Client: The target is a type II toxin-antitoxin system HicA family toxin from a Chloroflexota bacterium.

Target sequence: MTLRSRYQRTLERIFARPTASDIRWAEVISLMRALDVEISEGSGSRVRFRRDTISAIVHRRHPRPVLSQPAVRTVANFFNDIGVSP

Starting nanobody, numbered sequentially: QVQLQESGGGLVQAGGSLRLSCAASGNILRFSAMGWYRQAPGKERELVAGIGPFGKTDYADSVKGRFTISRDNAKNTVYLQMNSLKPEDTAVYYCAVLRRKRGSGELEVDYWGQGTQVTVSS

Predicted starting complex, target first:
């Protein structure tokens, strides 16, 4: 599977219904970078995703490897707000 | 705000080929899913082909093997190569930016182009 095919699959999984529970943080971070999304980590467990004036904050609790379902929905909504869709 | 302009339509004989182009301008969403729709007289607008931000394609059964969607992110342009054209392909063709509806996740059109006429004579 090519790198671009992995990004496409991850993007599809983020928008999947019912909401996926097995999406790994590493997959989301890699996808965000491929989409030129700014990633910053704040105090505590906060991870901010940003493009232009649009941002979203999700909580990442180390060493948990996967996103919570609410976090997946937050990421999907962020993608919608910046015009990214699978 | 995104503006879409289609070109490349026209009159062509059955069995012929056309290549449609869709140039995007304004606040460009270079990682958007894109699609081509068509509307024949008296019919509803239908999705013909879609392309994801990473190049995954999907086609209506009626055009598989004859039409090819592609994108050139450097030129901010999406193309539809239409081969082996049939009179049934006669329609106004619309370029579209696609998004997922909040809540349901259904695919919907975010922005429409103005349309370009394709006429296939027998």
């Amino acid at each position: 599977m090519t790198l671009r095919s992995r990004y496409q699959r991850t993007l599809e999984r983020i928008f999947a219904r019912p909401t996926a529970s097995d999406i790994r943080w590493a997959e989301v971070i890699s996808l965000m970078r491929a989409l030129d999304v700014e990633i910053s980590e704040g105090s505590g467990s906060r991870v901010r995703f940003r493009r232009d004036t649009i941002s979203a904050i999700v909580h990442r609790r180390h060493p948990r490897p996967v996103l919570s379902q609410p976090a997946v929905r937050t990421v999907a909504n962020f993608f919608n707000d910046i015009g990214v869709s699978p | 705000q995104v503006q879409l302009q289609e070109s490349g339509g026209g009159l062509v004989q059955a069995g012929g080929s056309l290549r449609l182009s869709c140039a995007a301008s304004g606040n460009i969403l270079r990682f958007s899913a894109m699609g081509w729709y068509r509307q024949a007289p008296g019919k509803e607008r239908e999705l013909v082909a879609g392309i994801g931000p990473f190049g995954k394609t999907d086609y209506a059964d009626s055009v598989k093997g004859r039409f090819t969607i592609s994108r050139d992110n450097a030129k901010n342009t999406v193309y539809l190569q239409m081969n082996s054209l049939k009179p049934e392909d006669t329609a106004v063709y619309y370029c579209a930016v696609l998004r997922r509806k909040r809540g349901s996740g259904e695919l919907e059109v975010d922005y429409w182009g103005q349309g370009t006429q394709v006429t296939v004579s027998s």

Consultant: None of these binders has been made or tested, so every structure and binding effect is a prediction.

Client: The first step is Phe31Leu + Ala33Pro in the binder's CDR1. Phe31 rests on target Leu35, and Ala33 grazes target Ser85 and Pro86. Would the pair be worth keeping?

Consultant: No, predicted binding declines sharply, with no reliable pose. Leucine may cover Leu35 less well, or proline may distort the loop.

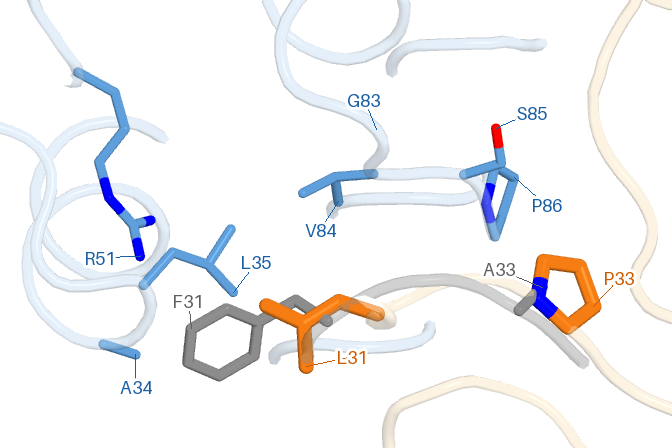
Phe31Leu + Ala33Pro near target Leu35, Ser85 and Pro86, with old side chains gray, new ones orange and target residues blue. Only one of the repeated predictions is pictured each time, with dashes for its possible hydrogen bonds; the discussion ignores those that don't recur across predictions.

Client: CDR2's Gly52 lightly touches target Gln8 and Pro86, and the backbone of CDR3's Gly103 hydrogen-bonds to target Arg17. True or false: Gly52Glu + Gly103Phe would cost binding.

Consultant: True, much of the predicted binding is lost, and the placement becomes uncertain. Either glycine may supply room or flexibility that a larger residue cannot.

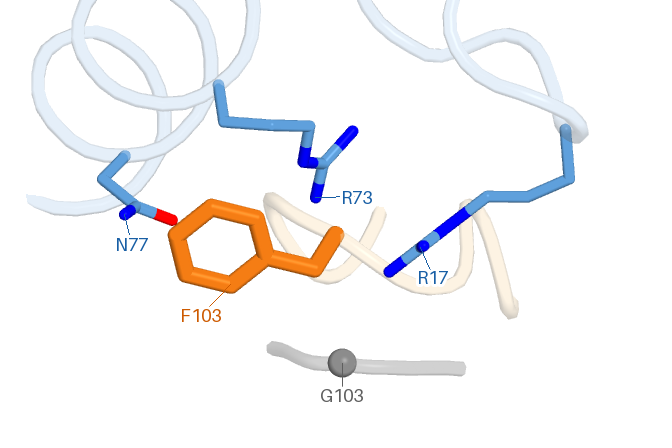
Gly103Phe, overlaid on the parent's pose, near target Arg17, Arg73 and Asn77.

Client: CDR1's Ser32 hydrogen-bonds to target Gly83's backbone, while CDR3's Arg102 lies against target Asn77 and forms a salt bridge with target Asp81. Can Ser32Asn + Arg102Glu out-bind the parent?

Consultant: No, it is predicted to fall far short, with no dependable pose. Glutamate could turn attraction to Asp81 into repulsion, though asparagine may contribute too.

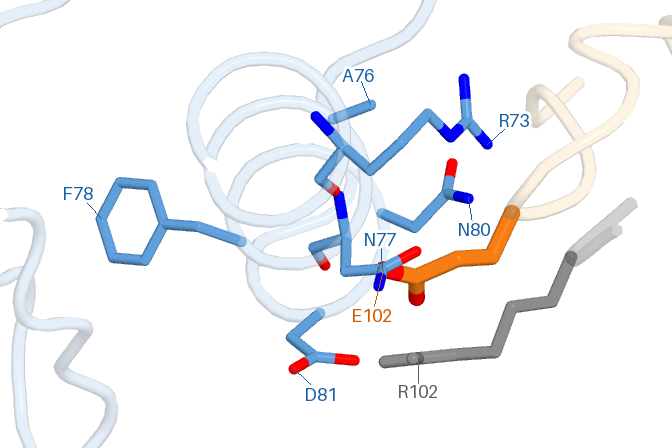
Arg102Glu, overlaid on the parent's pose, near target Asn77 and Asp81.

Client: What's the binding outcome of Pro53Ala + Lys56Leu in CDR2? Pro53 contacts target Leu11, Ser85 and Pro86, and its backbone hydrogen-bonds to target Arg4. Lys56 meets target Gln8 and pairs with target Glu12.

Consultant: A large predicted reduction, without a trustworthy pose. Leucine cannot form the salt bridge, and alanine offers less packing surface, so either could matter.

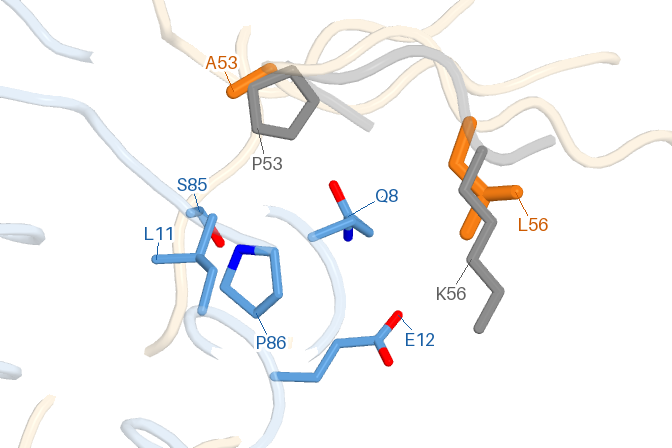
Pro53Ala + Lys56Leu near target Gln8, Leu11, Glu12 and Pro86.

Client: In CDR1, Leu29 leans on target Gly83, and Arg30 forms a salt bridge with target Asp36. Would Leu29Val + Arg30Thr be worth adopting?

Consultant: No, computed binding drops steeply, and no convincing complex emerges. Both side chains get shorter, and losing the charge opposite Asp36 plausibly hurts.

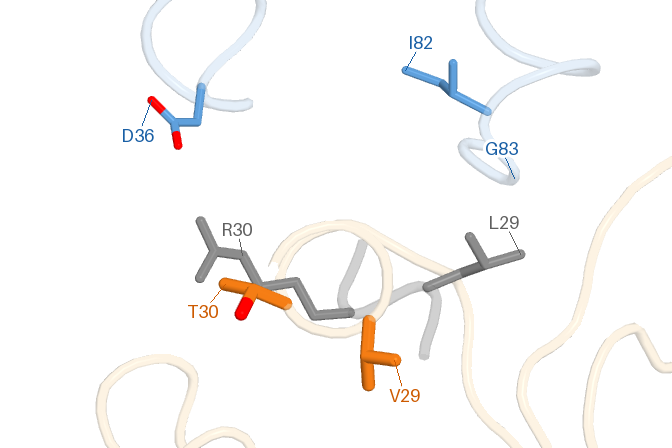
Leu29Val + Arg30Thr near target Asp36 and Gly83.

Client: True or false: Ser32Lys + Arg102Ser would weaken binding. Ser32 still bonds to target Gly83, and Arg102 meets target Asn77 and Asp81.

Consultant: True, predicted binding is lost, though less than with the earlier pair here. The pose is again unreliable. Removing the positive charge at 102 may cost less than reversing it, but position 32 also differs.

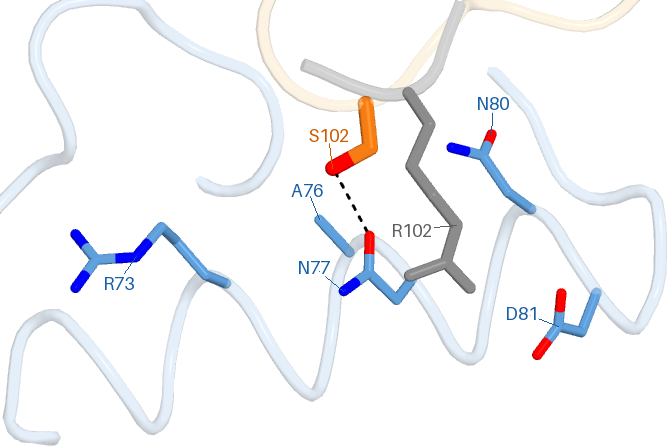
Arg102Ser near target Asn77 and Asp81.

Client: In CDR3, Leu98 just brushes target Ser85, and Leu107 has no persistent target contact. Can Leu98Val + Leu107Tyr beat the parent?

Consultant: Yes, by a wide predicted margin, and it becomes the parent. Val98 makes no lasting contact and Tyr107 only skims target Pro86, so their own contacts don't explain it.

The loops may settle differently. Binder Phe31 gains target Asp36, Arg100's backbone bonds to target Ser85, and Arg102 reaches target Phe15. Meanwhile Ser32 loses its hydrogen bond, and Pro53 leaves target Leu11 and Pro86.

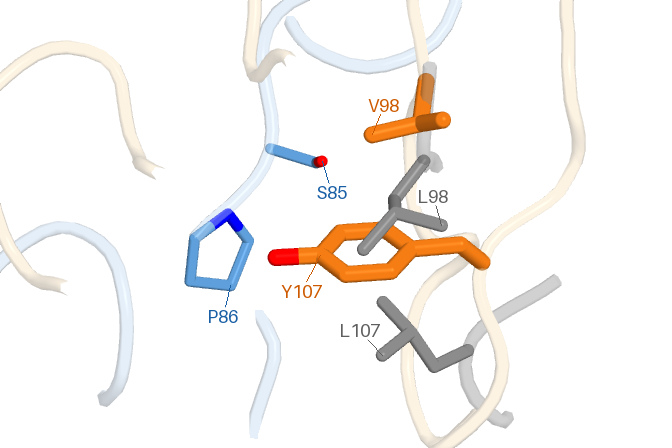
Leu98Val + Leu107Tyr near target Ser85 and Pro86.

Client: What does Phe31Tyr + Arg100Gln do to binding? Phe31 lies against target Leu35 and Asp36. CDR3's Arg100 hydrogen-bonds through its backbone to target Ser85, and also bonds to target Pro86's backbone.

Consultant: It brings a large predicted reduction. Tyr31 keeps its packing, reaches target Arg51 and hydrogen-bonds to Asp36, but Gln100 only brushes Ser85 and Pro86. Binder Phe54 also loses a backbone bond to target Arg4. The lost bonds may outweigh the new one.

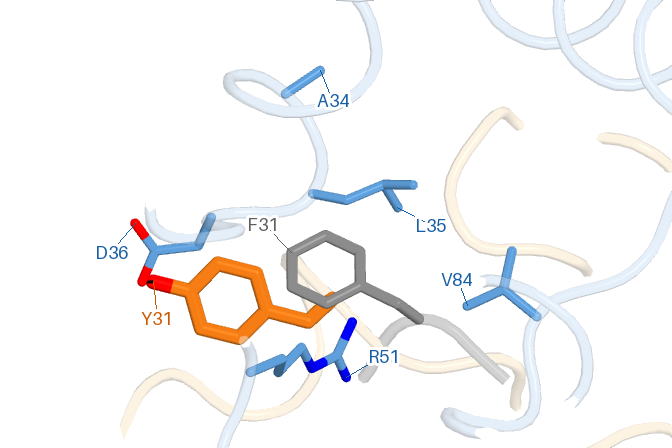
Phe31Tyr near target Leu35, Asp36 and Arg51.

Client: Would Lys56Asn + Arg100Tyr be worth keeping? Lys56 contacts target Gln8 and Glu12, and Arg100 bonds to target Ser85 and Pro86.

Consultant: No, modelled binding declines. Asn56 keeps Gln8 but gives up the salt bridge. Tyr100 lies against target Phe15 and Pro86, with backbone bonds to target Asn80 and Ser85. Binder Phe54 and Gly103 lose backbone bonds to target Arg4 and Phe15, respectively. The ring's packing may offset only part of these losses.

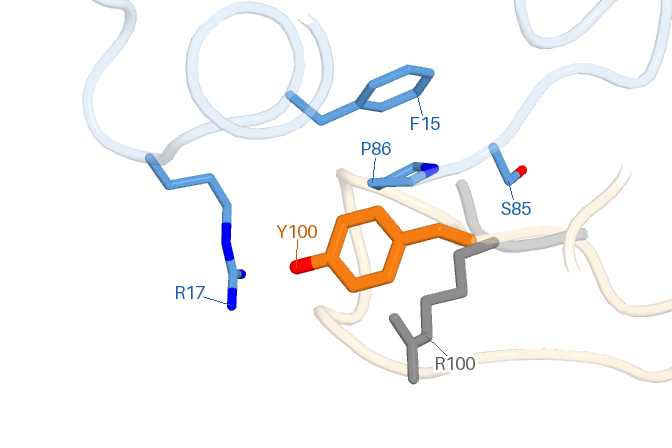
Arg100Tyr near target Phe15, Ser85 and Pro86.

Client: Ser32 now only grazes target Gly83, as CDR2's Gly55 does target Arg4. True or false: Ser32Pro + Gly55Val would cost binding.

Consultant: True, the predicted loss is large, and no credible pose remains. Both substitutions restrict the backbone, so loop shape may matter more than those faint contacts.

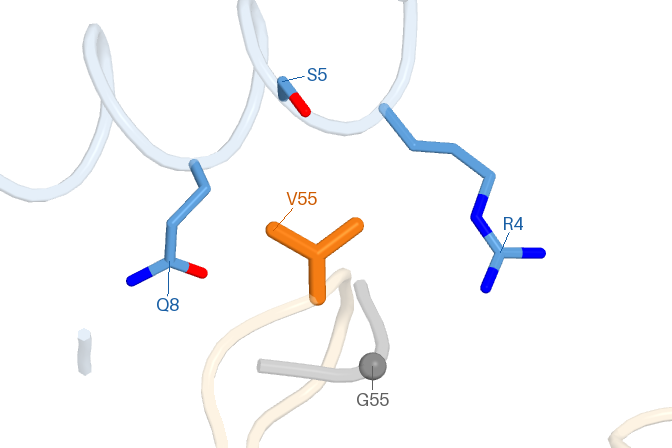
Gly55Val near target Arg4, Ser5 and Gln8.

Client: Can Ser32Trp + Arg100Asn out-bind the parent? Ser32 is close to target Gly83, and Arg100 bonds to target Ser85 and Pro86.

Consultant: No, it falls well short in the predictions. Trp32 presses on Gly83 and hydrogen-bonds to the target backbone at Ile82 and Gly83, but Asn100 retains only glancing contact. Binder Arg99 loses its bond to target Asn80, and Arg102 lets go of target Ala16 and Arg17. CDR3's hold seems to loosen.

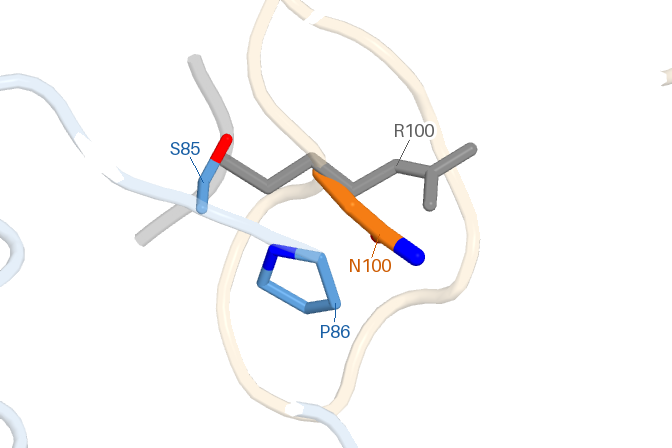
Arg100Asn near target Ser85 and Pro86.

Client: What's the outcome of Ala33Leu + Tyr107Leu? Ala33 has no stable target contact now, and Tyr107 skims target Pro86.

Consultant: A predicted improvement, making this the parent. Leu33 lightly touches target Ser85 and Pro86, the restored Leu107 makes no regular contact, and binder Phe54 gains packing against target Arg4. Leucine may fill a little space by the target's C-terminus, though neither substitution is isolated. Tyr107 appears dispensable here.

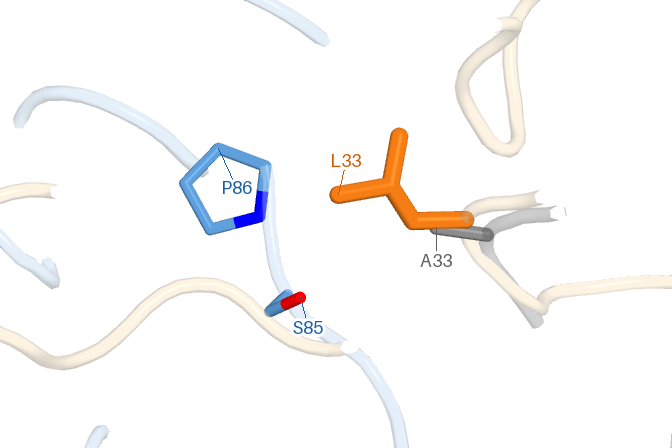
Ala33Leu near target Ser85 and Pro86.

Client: Leu33 brushes target Ser85 and Pro86, and Gly103 shares a backbone-to-backbone hydrogen bond with target Phe15. Would Leu33Ile + Gly103Leu be worth adopting?

Consultant: No, predicted binding falls sharply. Ile33 keeps the same light contacts, but Leu103 loses the bond and merely grazes target Arg17. Binder Arg102 also loses a hydrogen bond to target Thr19. As with phenylalanine earlier, bulk at 103 may disturb the loop.

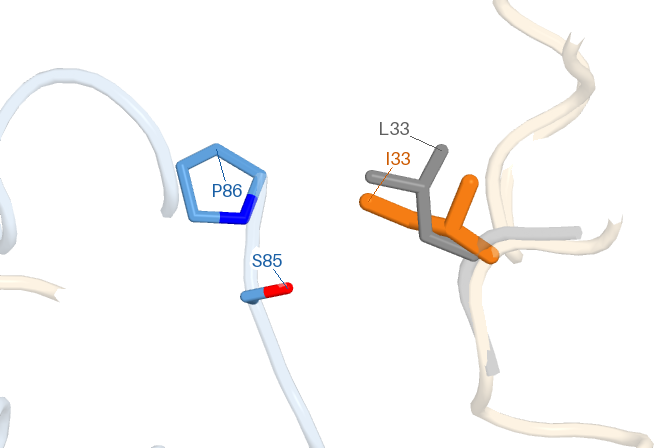
Leu33Ile near target Ser85 and Pro86.

Client: CDR2's Phe54 nestles among target Arg4, Tyr7, Gln8, Leu31, Ala34 and Leu35, with a backbone bond to Arg4. Arg100 bonds to target Ser85 and Pro86. True or false: Phe54Asp + Arg100Leu would cost binding.

Consultant: True, computed binding suffers heavily, leaving no reliable pose. Aspartate would put a charge in a largely hydrophobic pocket, and leucine lacks arginine's hydrogen-bonding side chain. Either could be responsible.

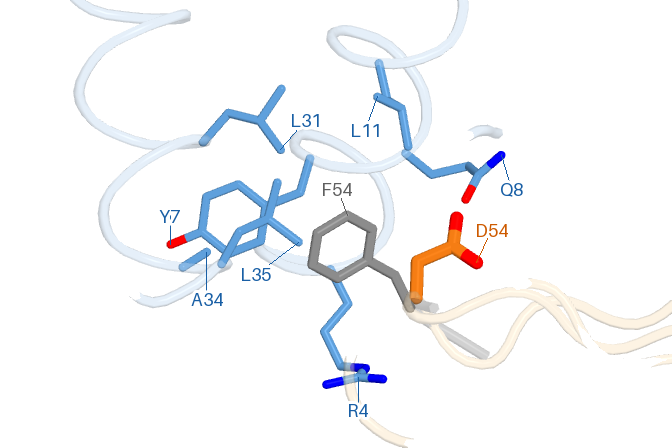
Phe54Asp, overlaid on the parent's pose, near target Tyr7, Leu31 and Leu35.

Client: Pro53's backbone bonds to target Arg4, and Val98 just reaches target Ser85. Can Pro53Ile + Val98Leu beat the parent?

Consultant: No, the prediction is roughly a tie, so the parent stays. Ile53 trades the bond for packing on target Val84, and Leu98 has no lasting contact. Binder Arg102 swaps its bond to target Thr19 for one to target Asn77, and escapes the like charge of target Arg17. These exchanges may cancel out.

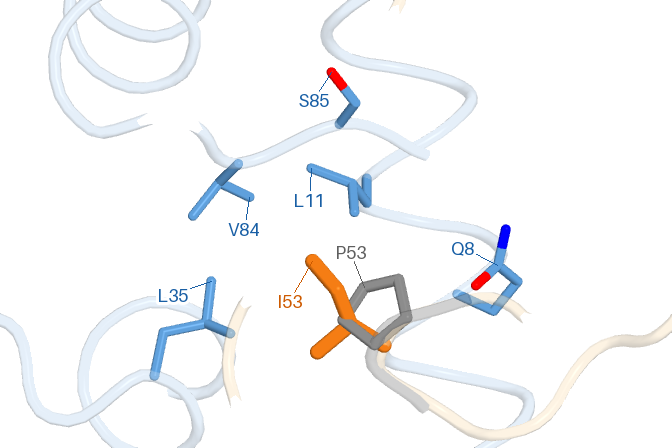
Pro53Ile near target Leu11, Leu35 and Val84.

Client: What's the binding outcome of Phe31Tyr + Phe54Trp? Phe31 contacts target Leu35, Asp36 and Arg51, and Phe54 occupies the pocket by target Tyr7.

Consultant: A large predicted reduction. Tyr31 again adds a hydrogen bond to Asp36. Trp54 keeps most pocket contacts but loses target Ala34 and the backbone bond to target Arg4. The bigger ring may fit poorly, although Tyr31 appears in both this and an earlier losing pair and could share the blame.

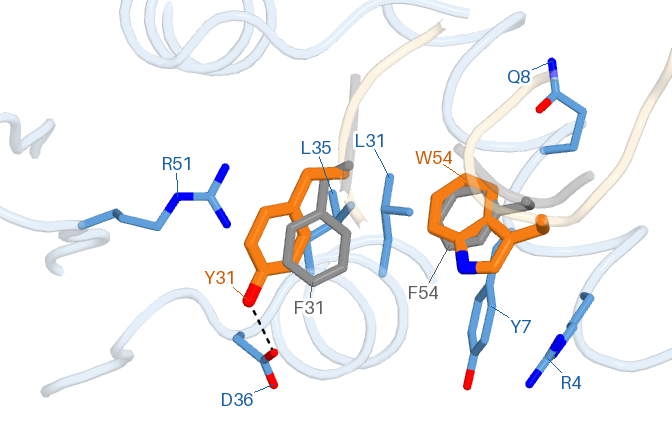
Phe54Trp + Phe31Tyr near target Arg4, Tyr7, Leu35 and Asp36.

Client: Which design is best overall?

Consultant: The one carrying Ala33Leu + Leu98Val. It is predicted to bind far better than the start, with a confidently modelled interface.

Its sequence: QVQLQESGGGLVQAGGSLRLSCAASGNILRFSLMGWYRQAPGKERELVAGIGPFGKTDYADSVKGRFTISRDNAKNTVYLQMNSLKPEDTAVYYCAVVRRKRGSGELEVDYWGQGTQVTVSS

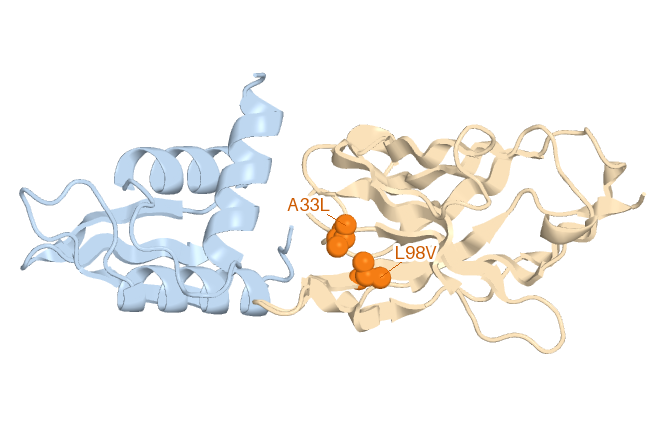
The final complex, with the target pale blue, the binder pale orange and side chains that differ from the start as orange spheres.

Client: What does this target want from a binder?

Consultant: With the caveat that every substitution came in a pair, the predictions favor phenylalanine at binder position 54, in the pocket by target Tyr7, Leu31 and Leu35, and at 31, against target Leu35. They favor positive charges at 30 and 56, opposite target Asp36 and Glu12.

In CDR3, they favor Arg99 and Arg100 bonding to the target backbone at Asn80 and Pro86, with Arg102 and a glycine at 103 beside target Phe15. The gains come with hydrophobic changes at the interface's edge, leaving Leu33 and Val98, while 53 can take isoleucine, at least alongside Leu98.

They argue against losing those charges, replacing the glycines at 52, 55 and 103, putting proline at 32 or 33, or placing an acid or a larger ring at 54. An added hydrogen bond is no guarantee of better predicted binding when contacts elsewhere give way.